Side-chain substitutions in a minibinder against a NimC/NimA family protein

A loop tyrosine, followed closely by a helical glutamate, leucine and methionine, marked the site on the target, a NimC/NimA family protein from Bacillota. The binder was a 63-residue design with three strands and a helix. Structures and outcomes alike came from computational prediction, not from any assay.

Target sequence: MNKIVEALKKAGTFFIATEDGDQPRVRPFGAVLEYDGKPYLCTGNAKPCFAQMKANPKVEISATYPDHSWLRLTAKVEPIDSDDIRAAMLEEYPELKGMYHVGDGIFEVLEIKEASGGIYSFGAEPVIL

Starting binder sequence: GLSVEVAVDQKDGEALLEYTIRREDGSVAVYLRADPDEVFPSREDFYKEALFLALRQARALAR

Co-folded model of the target and the binder:
């Protein structure tokens, strides 16, 4: 399994920071998919976070784990226009079908690219991803 | 083993995401309260998103 996907699935929920001009914004995400070895996120294209990611693809991703370690990843995100990936995301998370469907003109998938970071704790060596 | 409680509320004109995940003994495993910077088309859409997030975290804890 892709290490980024594994770390994000292990967290269950994770937070993505974006830039809204000169204002940092952050909100929770819960879905991540491995497709052809690459990690994907999803969102609706009417959300402010989607517009922010399109304007500036640089993001930071953070999560905590029950053992009090934490994930920090610096990455870029890129929307990918692929109904195959949309369909795979909805099969991975069937609960999303209550909000989205393939071809609705709303549901977007985004590749996580150029990821750098790891899982950190106080008293152990970081796990670099 | 885990139970999930989700609330969507407005306070001072802003929506609040809130969920609690409890263990069988009633102790709190996770509590989240966030003031989202997202705009949702409706309270029902906001509730669906909050529930999705809560279920992802609950399933991660059960592993």
């Amino acid at each position: 399994m892709n290490k980024i996907v594994e770390a994000l699935k292990k967290a269950g929920t994770f937070f993505i920071a974006t830039e809204d001009g000169d204002q940092p914004r952050v909100r929770p995400f819960g879905a991540v998919l491995e497709y052809d070895g690459k990690p994907y996120l999803c969102t609706g294209n009417a959300k402010p976070c989607f517009a922010q990611m399109k304007a500036n693809p640089k993001v930071e991703i953070s999560a905590t784990y029950p053992d009090h370690s934490w994930l920090r990843l610096t990455a870029k995100v890129e929307p990918i226009d692929s109904d195959d990936i949309r369909a795979a995301m909805l099969e991975e998370y069937p609960e999303l079908k209550g909000m989205y469907h393939v071809g609705d003109g709303i549901f977007e998938v985004l590749e996580i690219k150029e990821a750098s970071g790891g899982i950190y704790s106080f008293g152990a060596e970081p796990v670099i991803l | 083993g885990l139970s999930v409680e989700v609330a969507v509320d407005q306070k001072d004109g802003e929506a609040l995401l809130e969920y609690t995940i409890r263990r069988e003994d009633g102790s709190v495993a996770v509590y989240l309260r966030a003031d989202p910077d997202e705009v949702f088309p409706s309270r029902e859409d906001f509730y669906k998103e909050a529930l999705f997030l809560a279920l992802r975290q609950a399933r991660a804890l059960a592993r």

Each step altered the best binder so far, termed the reference, and was compared with it. The first reference was the starting design, which could not be placed reliably on the target.

Step 1. Changing valine 30 to tryptophan, in the third strand, had a large positive predicted effect. The binder now adopted a defined pose, with Trp30 against target Thr64, Tyr65 and Pro66. The broad indole probably covered a surface that valine was too short to reach. This variant became the reference.

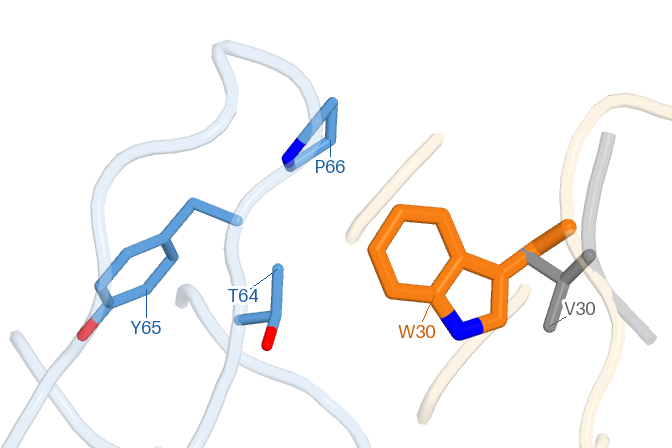
Valine 30 to tryptophan beside target Thr64, Tyr65 and Pro66, with the old side chain gray, the new one orange and target residues blue. These views use one predicted model apiece and draw its polar contacts as dashes; some don't hold up in repeat predictions, and the text doesn't count them.

Step 2. Substitution of phenylalanine 52 to arginine, in the helix, ranked far worse. The ring had lain against target Gly30, Ala31, Tyr93, Glu95 and Leu96, whereas the variant had no dependable placement. This largely nonpolar patch seemed ill suited to a charged group, even with target Glu95 nearby.

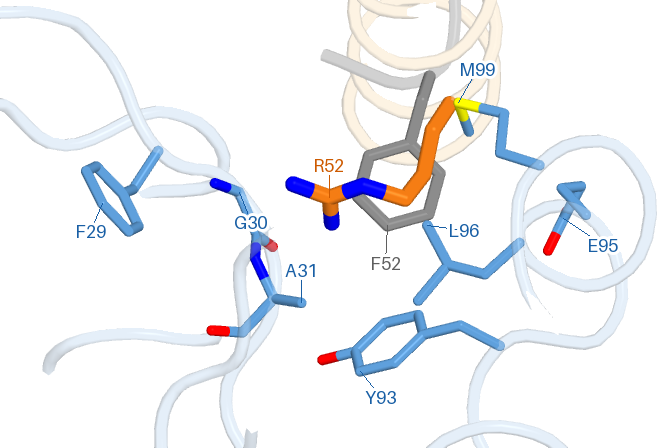
Phenylalanine 52 to arginine, laid onto the earlier design's pose, near target Ala31, Tyr93, Glu95 and Leu96.

Step 3. Leucine 32 to phenylalanine, in the third strand, and leucine 53 to phenylalanine, in the helix, were together predicted to be very damaging. Binder Leu32 had touched target Phe15, while Leu53 had met target Pro28 and Phe29 and made a backbone hydrogen bond to target Thr13. The pose became uncertain, perhaps because one or both rings crowded the interface.

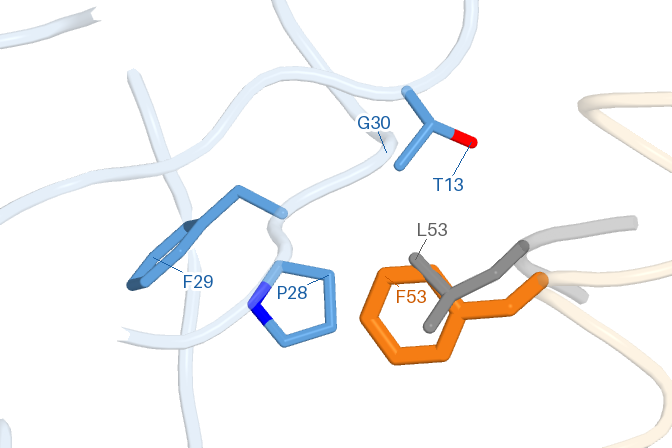
Leucine 53 to phenylalanine, with target Thr13, Pro28, Phe29 and Gly30.

Step 4. With phenylalanine 52 to leucine, the modelled interaction became much weaker. No reliable pose remained. Hydrophobicity alone was apparently insufficient here, and the patch around target Gly30, Ala31 and Tyr93 may have needed the reach and flat face of the ring.

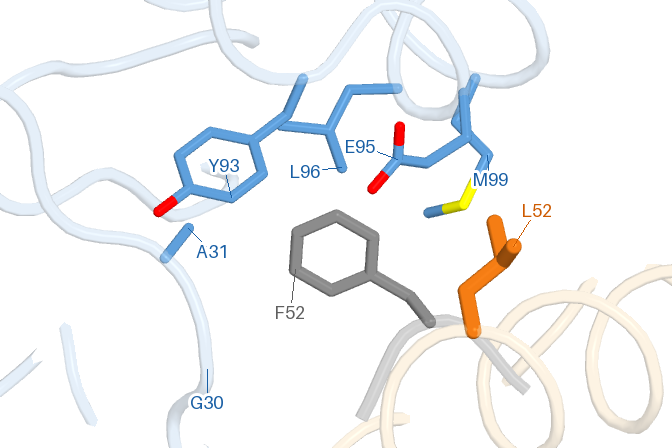
Phenylalanine 52 to leucine, with target Gly30, Ala31, Tyr93 and Leu96.

Step 5. Changing leucine 32 to isoleucine ranked far worse. The residue still touched target Phe15, but contacts shifted elsewhere. Binder Leu53 traded its backbone hydrogen bond to target Thr13 for packing, binder Gln57 bonded to that threonine's side chain instead of its backbone, and binder Glu38 left target Pro48. Branching closer to the main chain may have nudged the whole binder.

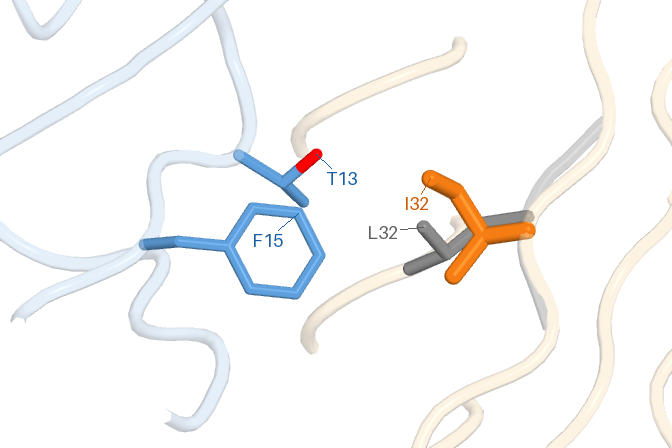
Leucine 32 to isoleucine, beside target Thr13 and Phe15.

Step 6. The predicted effect of arginine 56 to tyrosine, in the helix, was negative. Tyrosine kept contact with target Gly30 and Tyr93 but gave up target Gly12 and a salt bridge to target Glu95. Binder Phe52 also moved off target Gly30, Ala31 and Tyr93 toward Met99, suggesting that the new ring displaced its neighbour.

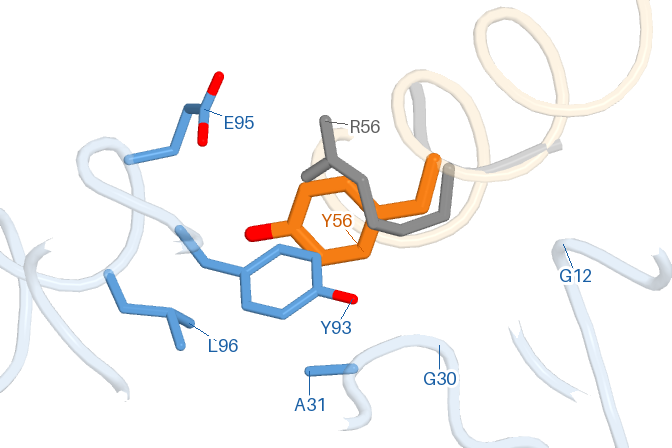
Arginine 56 to tyrosine, with target Gly12, Gly30, Tyr93 and Glu95.

Step 7. Two helix substitutions, phenylalanine 52 to leucine and alanine 60 to histidine, ranked far worse. Where alanine had only grazed the target, His60 hydrogen-bonded to the backbone of target Lys9 and Lys10. However, Leu52 missed target Gly30, Ala31 and Tyr93, and binder Trp30 lost target Tyr65 and Pro66. The added polar contacts evidently did not make up for the lost packing.

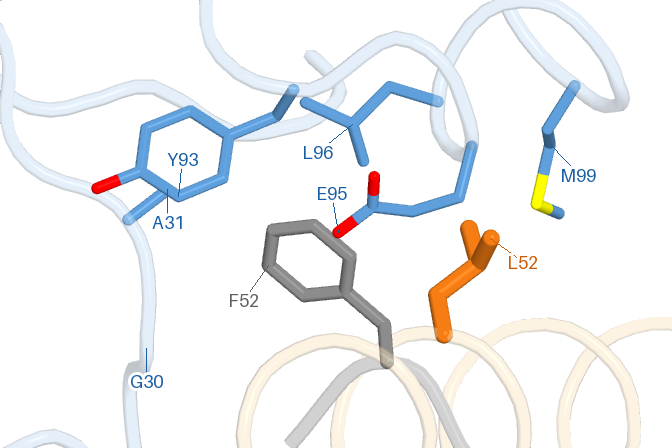
Phenylalanine 52 to leucine, among target Tyr93, Glu95, Leu96 and Met99.

Step 8. Changing arginine 56 to glutamate was predicted to be very harmful. Glutamate still touched target Tyr93 but lost target Gly12 and Gly30 and set a negative charge near target Glu95, probably turning attraction into repulsion. The salt bridge between binder Glu38 and target Lys47 also disappeared.

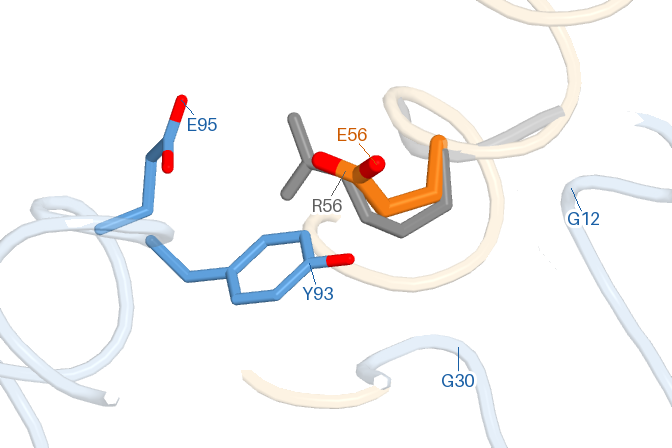
Arginine 56 to glutamate, near target Gly12, Gly30, Tyr93 and Glu95.

Step 9. Aspartate 9 to glutamate, in the first strand, together with arginine 56 to glutamine, ranked better. Position 9 had no persistent target contact before or after. Gln56 lacked the salt bridge to target Glu95 but, unlike tyrosine or glutamate, kept the packing on target Gly12, Gly30 and Tyr93. A slender neutral side chain may have suited this spot, although the contacts did not explain the gain and neither substitution was tested alone. Both were carried into the new reference.

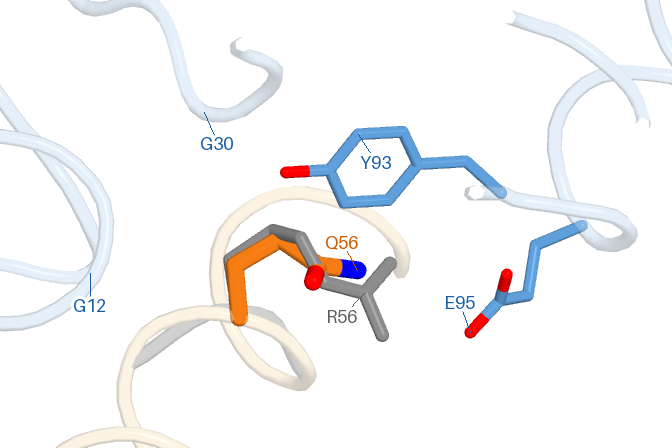
Arginine 56 to glutamine, beside target Gly12, Gly30, Tyr93 and Glu95.

Step 10. Combining phenylalanine 52 to tryptophan with leucine 55 to valine had a large negative predicted effect. The binder could no longer be placed with confidence. The indole may have been too large for the patch beside target Tyr93. Leu55 had only brushed target Glu95, but valine favors helices less than leucine and could also have contributed.

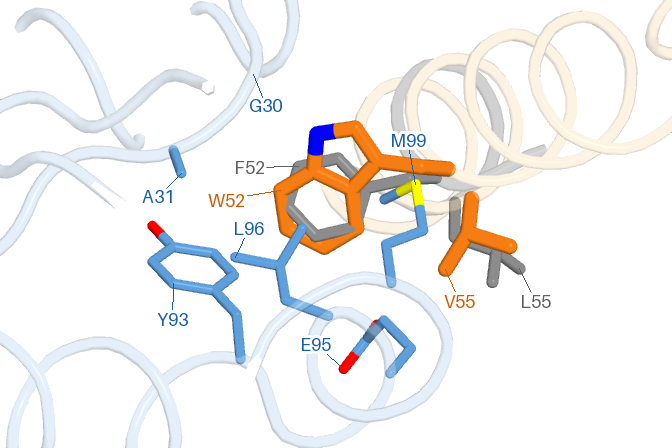
Phenylalanine 52 to tryptophan and leucine 55 to valine, with target Ala31, Tyr93, Glu95 and Leu96.

Step 11. The modelled interaction weakened greatly with leucine 53 to histidine and leucine 55 to tyrosine. His53 stayed on target Pro28 and Phe29 but lost the backbone hydrogen bond to target Thr13, while Tyr55 scarcely reached target Glu95. Binder Trp30 also lost target Thr64. A polar ring on a nonpolar surface was a plausible cause, though not an isolated one.

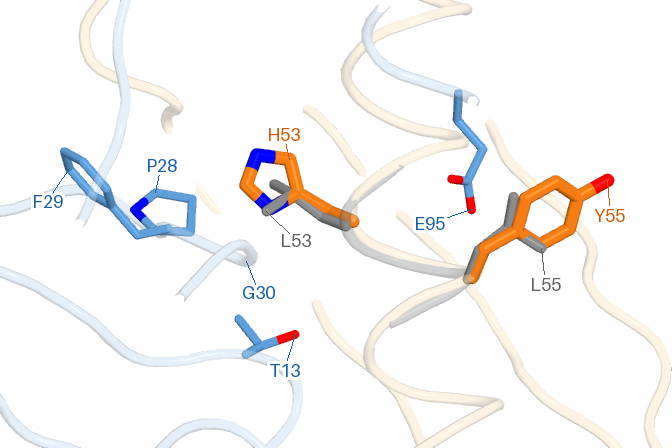
Leucine 53 to histidine and leucine 55 to tyrosine, with target Thr13, Pro28, Phe29 and Glu95.

Step 12. Glutamate 49 to asparagine, in the helix, paired with phenylalanine 52 to leucine, ranked far worse. Glu49 had formed a salt bridge with target Lys47 and rested on target Met99, and asparagine hardly reached either. Leu52 again missed target Gly30, Ala31 and Tyr93. Since that leucine had been very damaging alone, the cost of the lost salt bridge remained unclear.

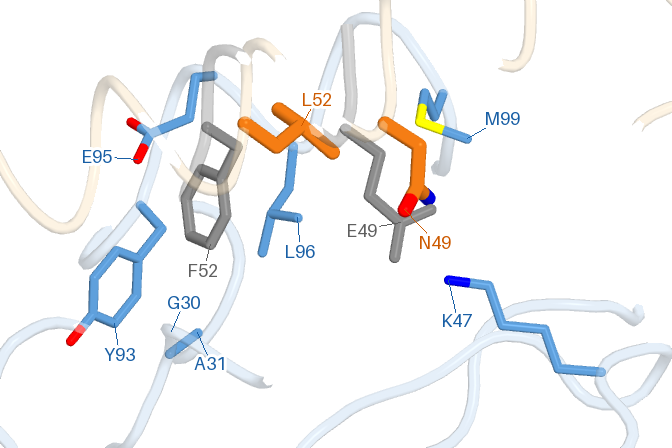
Phenylalanine 52 to leucine and glutamate 49 to asparagine, with target Lys47, Tyr93, Leu96 and Met99.

Step 13. Changing arginine 59 to serine, late in the helix, was predicted to be harmful. Arginine had formed a salt bridge with target Glu95, whereas the short serine made no lasting contact. Binder Gln57 also lost its hydrogen bond to the backbone of target Thr13. The charge pair probably helped secure this end of the helix.

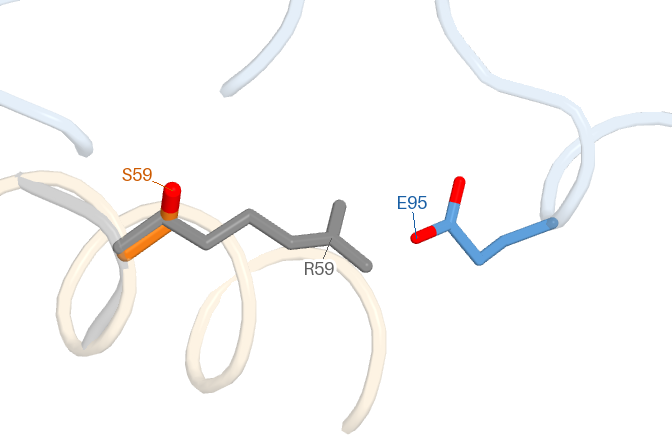
Arginine 59 to serine, with target Glu95.

Step 14. Substitution of arginine 59 to proline ranked far worse. The variant had no well-defined pose. Like serine, proline could not pair with target Glu95, but it also lacks a backbone amide hydrogen and probably distorted the helix.

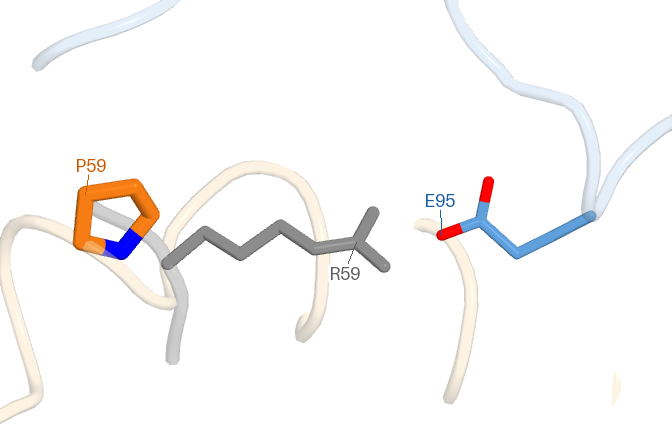
Arginine 59 to proline, laid onto the earlier design's pose, with target Glu95.

Step 15. Leucine 2 to tyrosine, in the N-terminal loop, and glutamine 57 to arginine, in the helix, jointly had a negative predicted effect. Neither residue at position 2 engaged the target consistently. Gln57 had hydrogen-bonded to the backbone of target Ala11 and Thr13, while the longer arginine bonded to that of target Ala11 and Thr64. Binder Lys48 also lost its packing on target Met99.

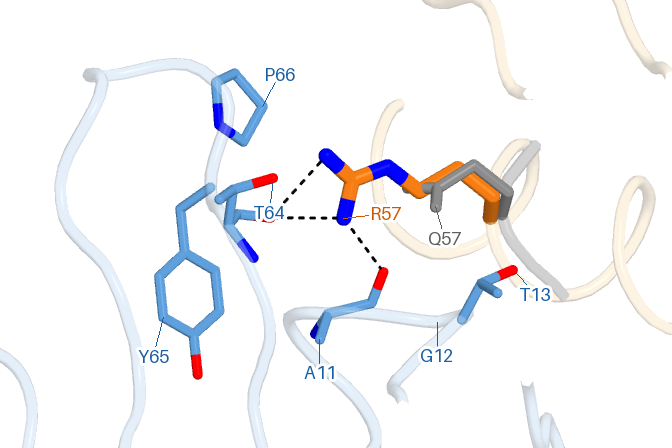
Glutamine 57 to arginine, with target Ala11, Thr13 and Thr64.

Step 16. On its own, leucine 2 to tyrosine was predicted to be harmless, ranking about level with the reference. It again made no stable target contact and was not carried forward. This pointed to Arg57 as the likely cause of the decline in step 15.

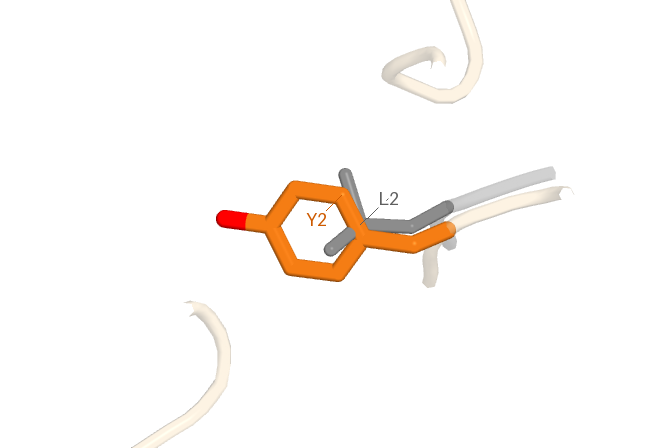
Leucine 2 to tyrosine, with no target residue close enough to be drawn.

Step 17. Isoleucine 21 to valine, in the second strand, and aspartate 37 to proline, in a loop, were together predicted to be severely damaging. Ile21 had made no regular target contact, but Asp37 had lain against target Arg27 in a salt bridge. The variant lacked a reliable pose. Proline removed the charge and may have reshaped the loop, although an effect of valine on the binder's fold could not be excluded.

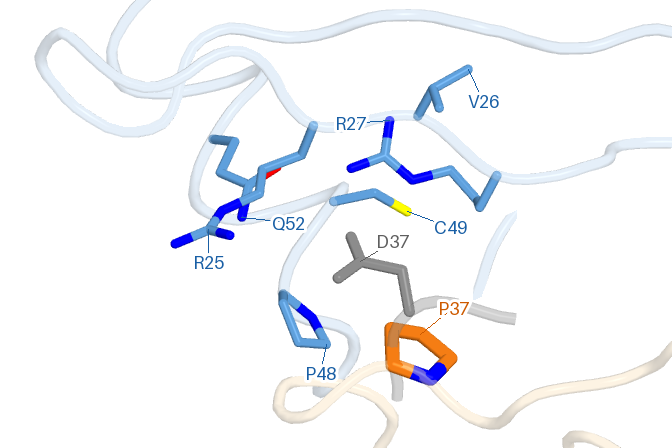
Aspartate 37 to proline, laid onto the earlier design's pose, near target Arg25, Arg27 and Pro48.

The best design overall was the reference from step 9, carrying aspartate 9 to glutamate, valine 30 to tryptophan and arginine 56 to glutamine. It ranked far better than the start, and its interface was predicted with confidence.

Final binder sequence: GLSVEVAVEQKDGEALLEYTIRREDGSVAWYLRADPDEVFPSREDFYKEALFLALQQARALAR

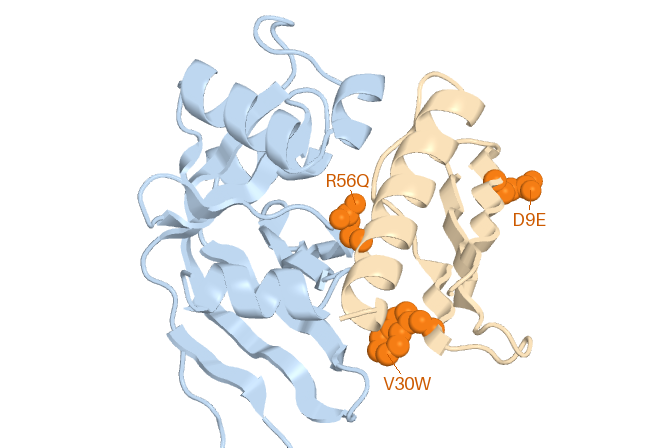
The whole final complex, with the target pale blue, the binder pale orange and side chains that differ from the start as orange spheres.

For this target, the predictions favored two aromatic anchors on the binder: tryptophan at position 30, over target Thr64, Tyr65 and Pro66, and phenylalanine at 52, on the patch around target Ala31 and Tyr93. They also favored leucine at 32 against target Phe15 and, on evidence from paired substitutions only, leucine at 53 against target Pro28 and Phe29.

Among polar positions, the predictions favored arginine at 59 opposite target Glu95, glutamine at 57 for the backbone of target Ala11 and Thr13, and a slender, non-acidic side chain such as glutamine at 56. The best design also matched its Asp37 to target Arg27 and its Glu38 and Glu49 to target Lys47, although none of these was tested singly.

The predictions argued against arginine or leucine at binder position 52, isoleucine at 32, glutamate or tyrosine at 56, and serine or proline at 59. At the nonpolar contacts, even conservative substitutions were costly, so shape appeared to matter as well as hydrophobicity.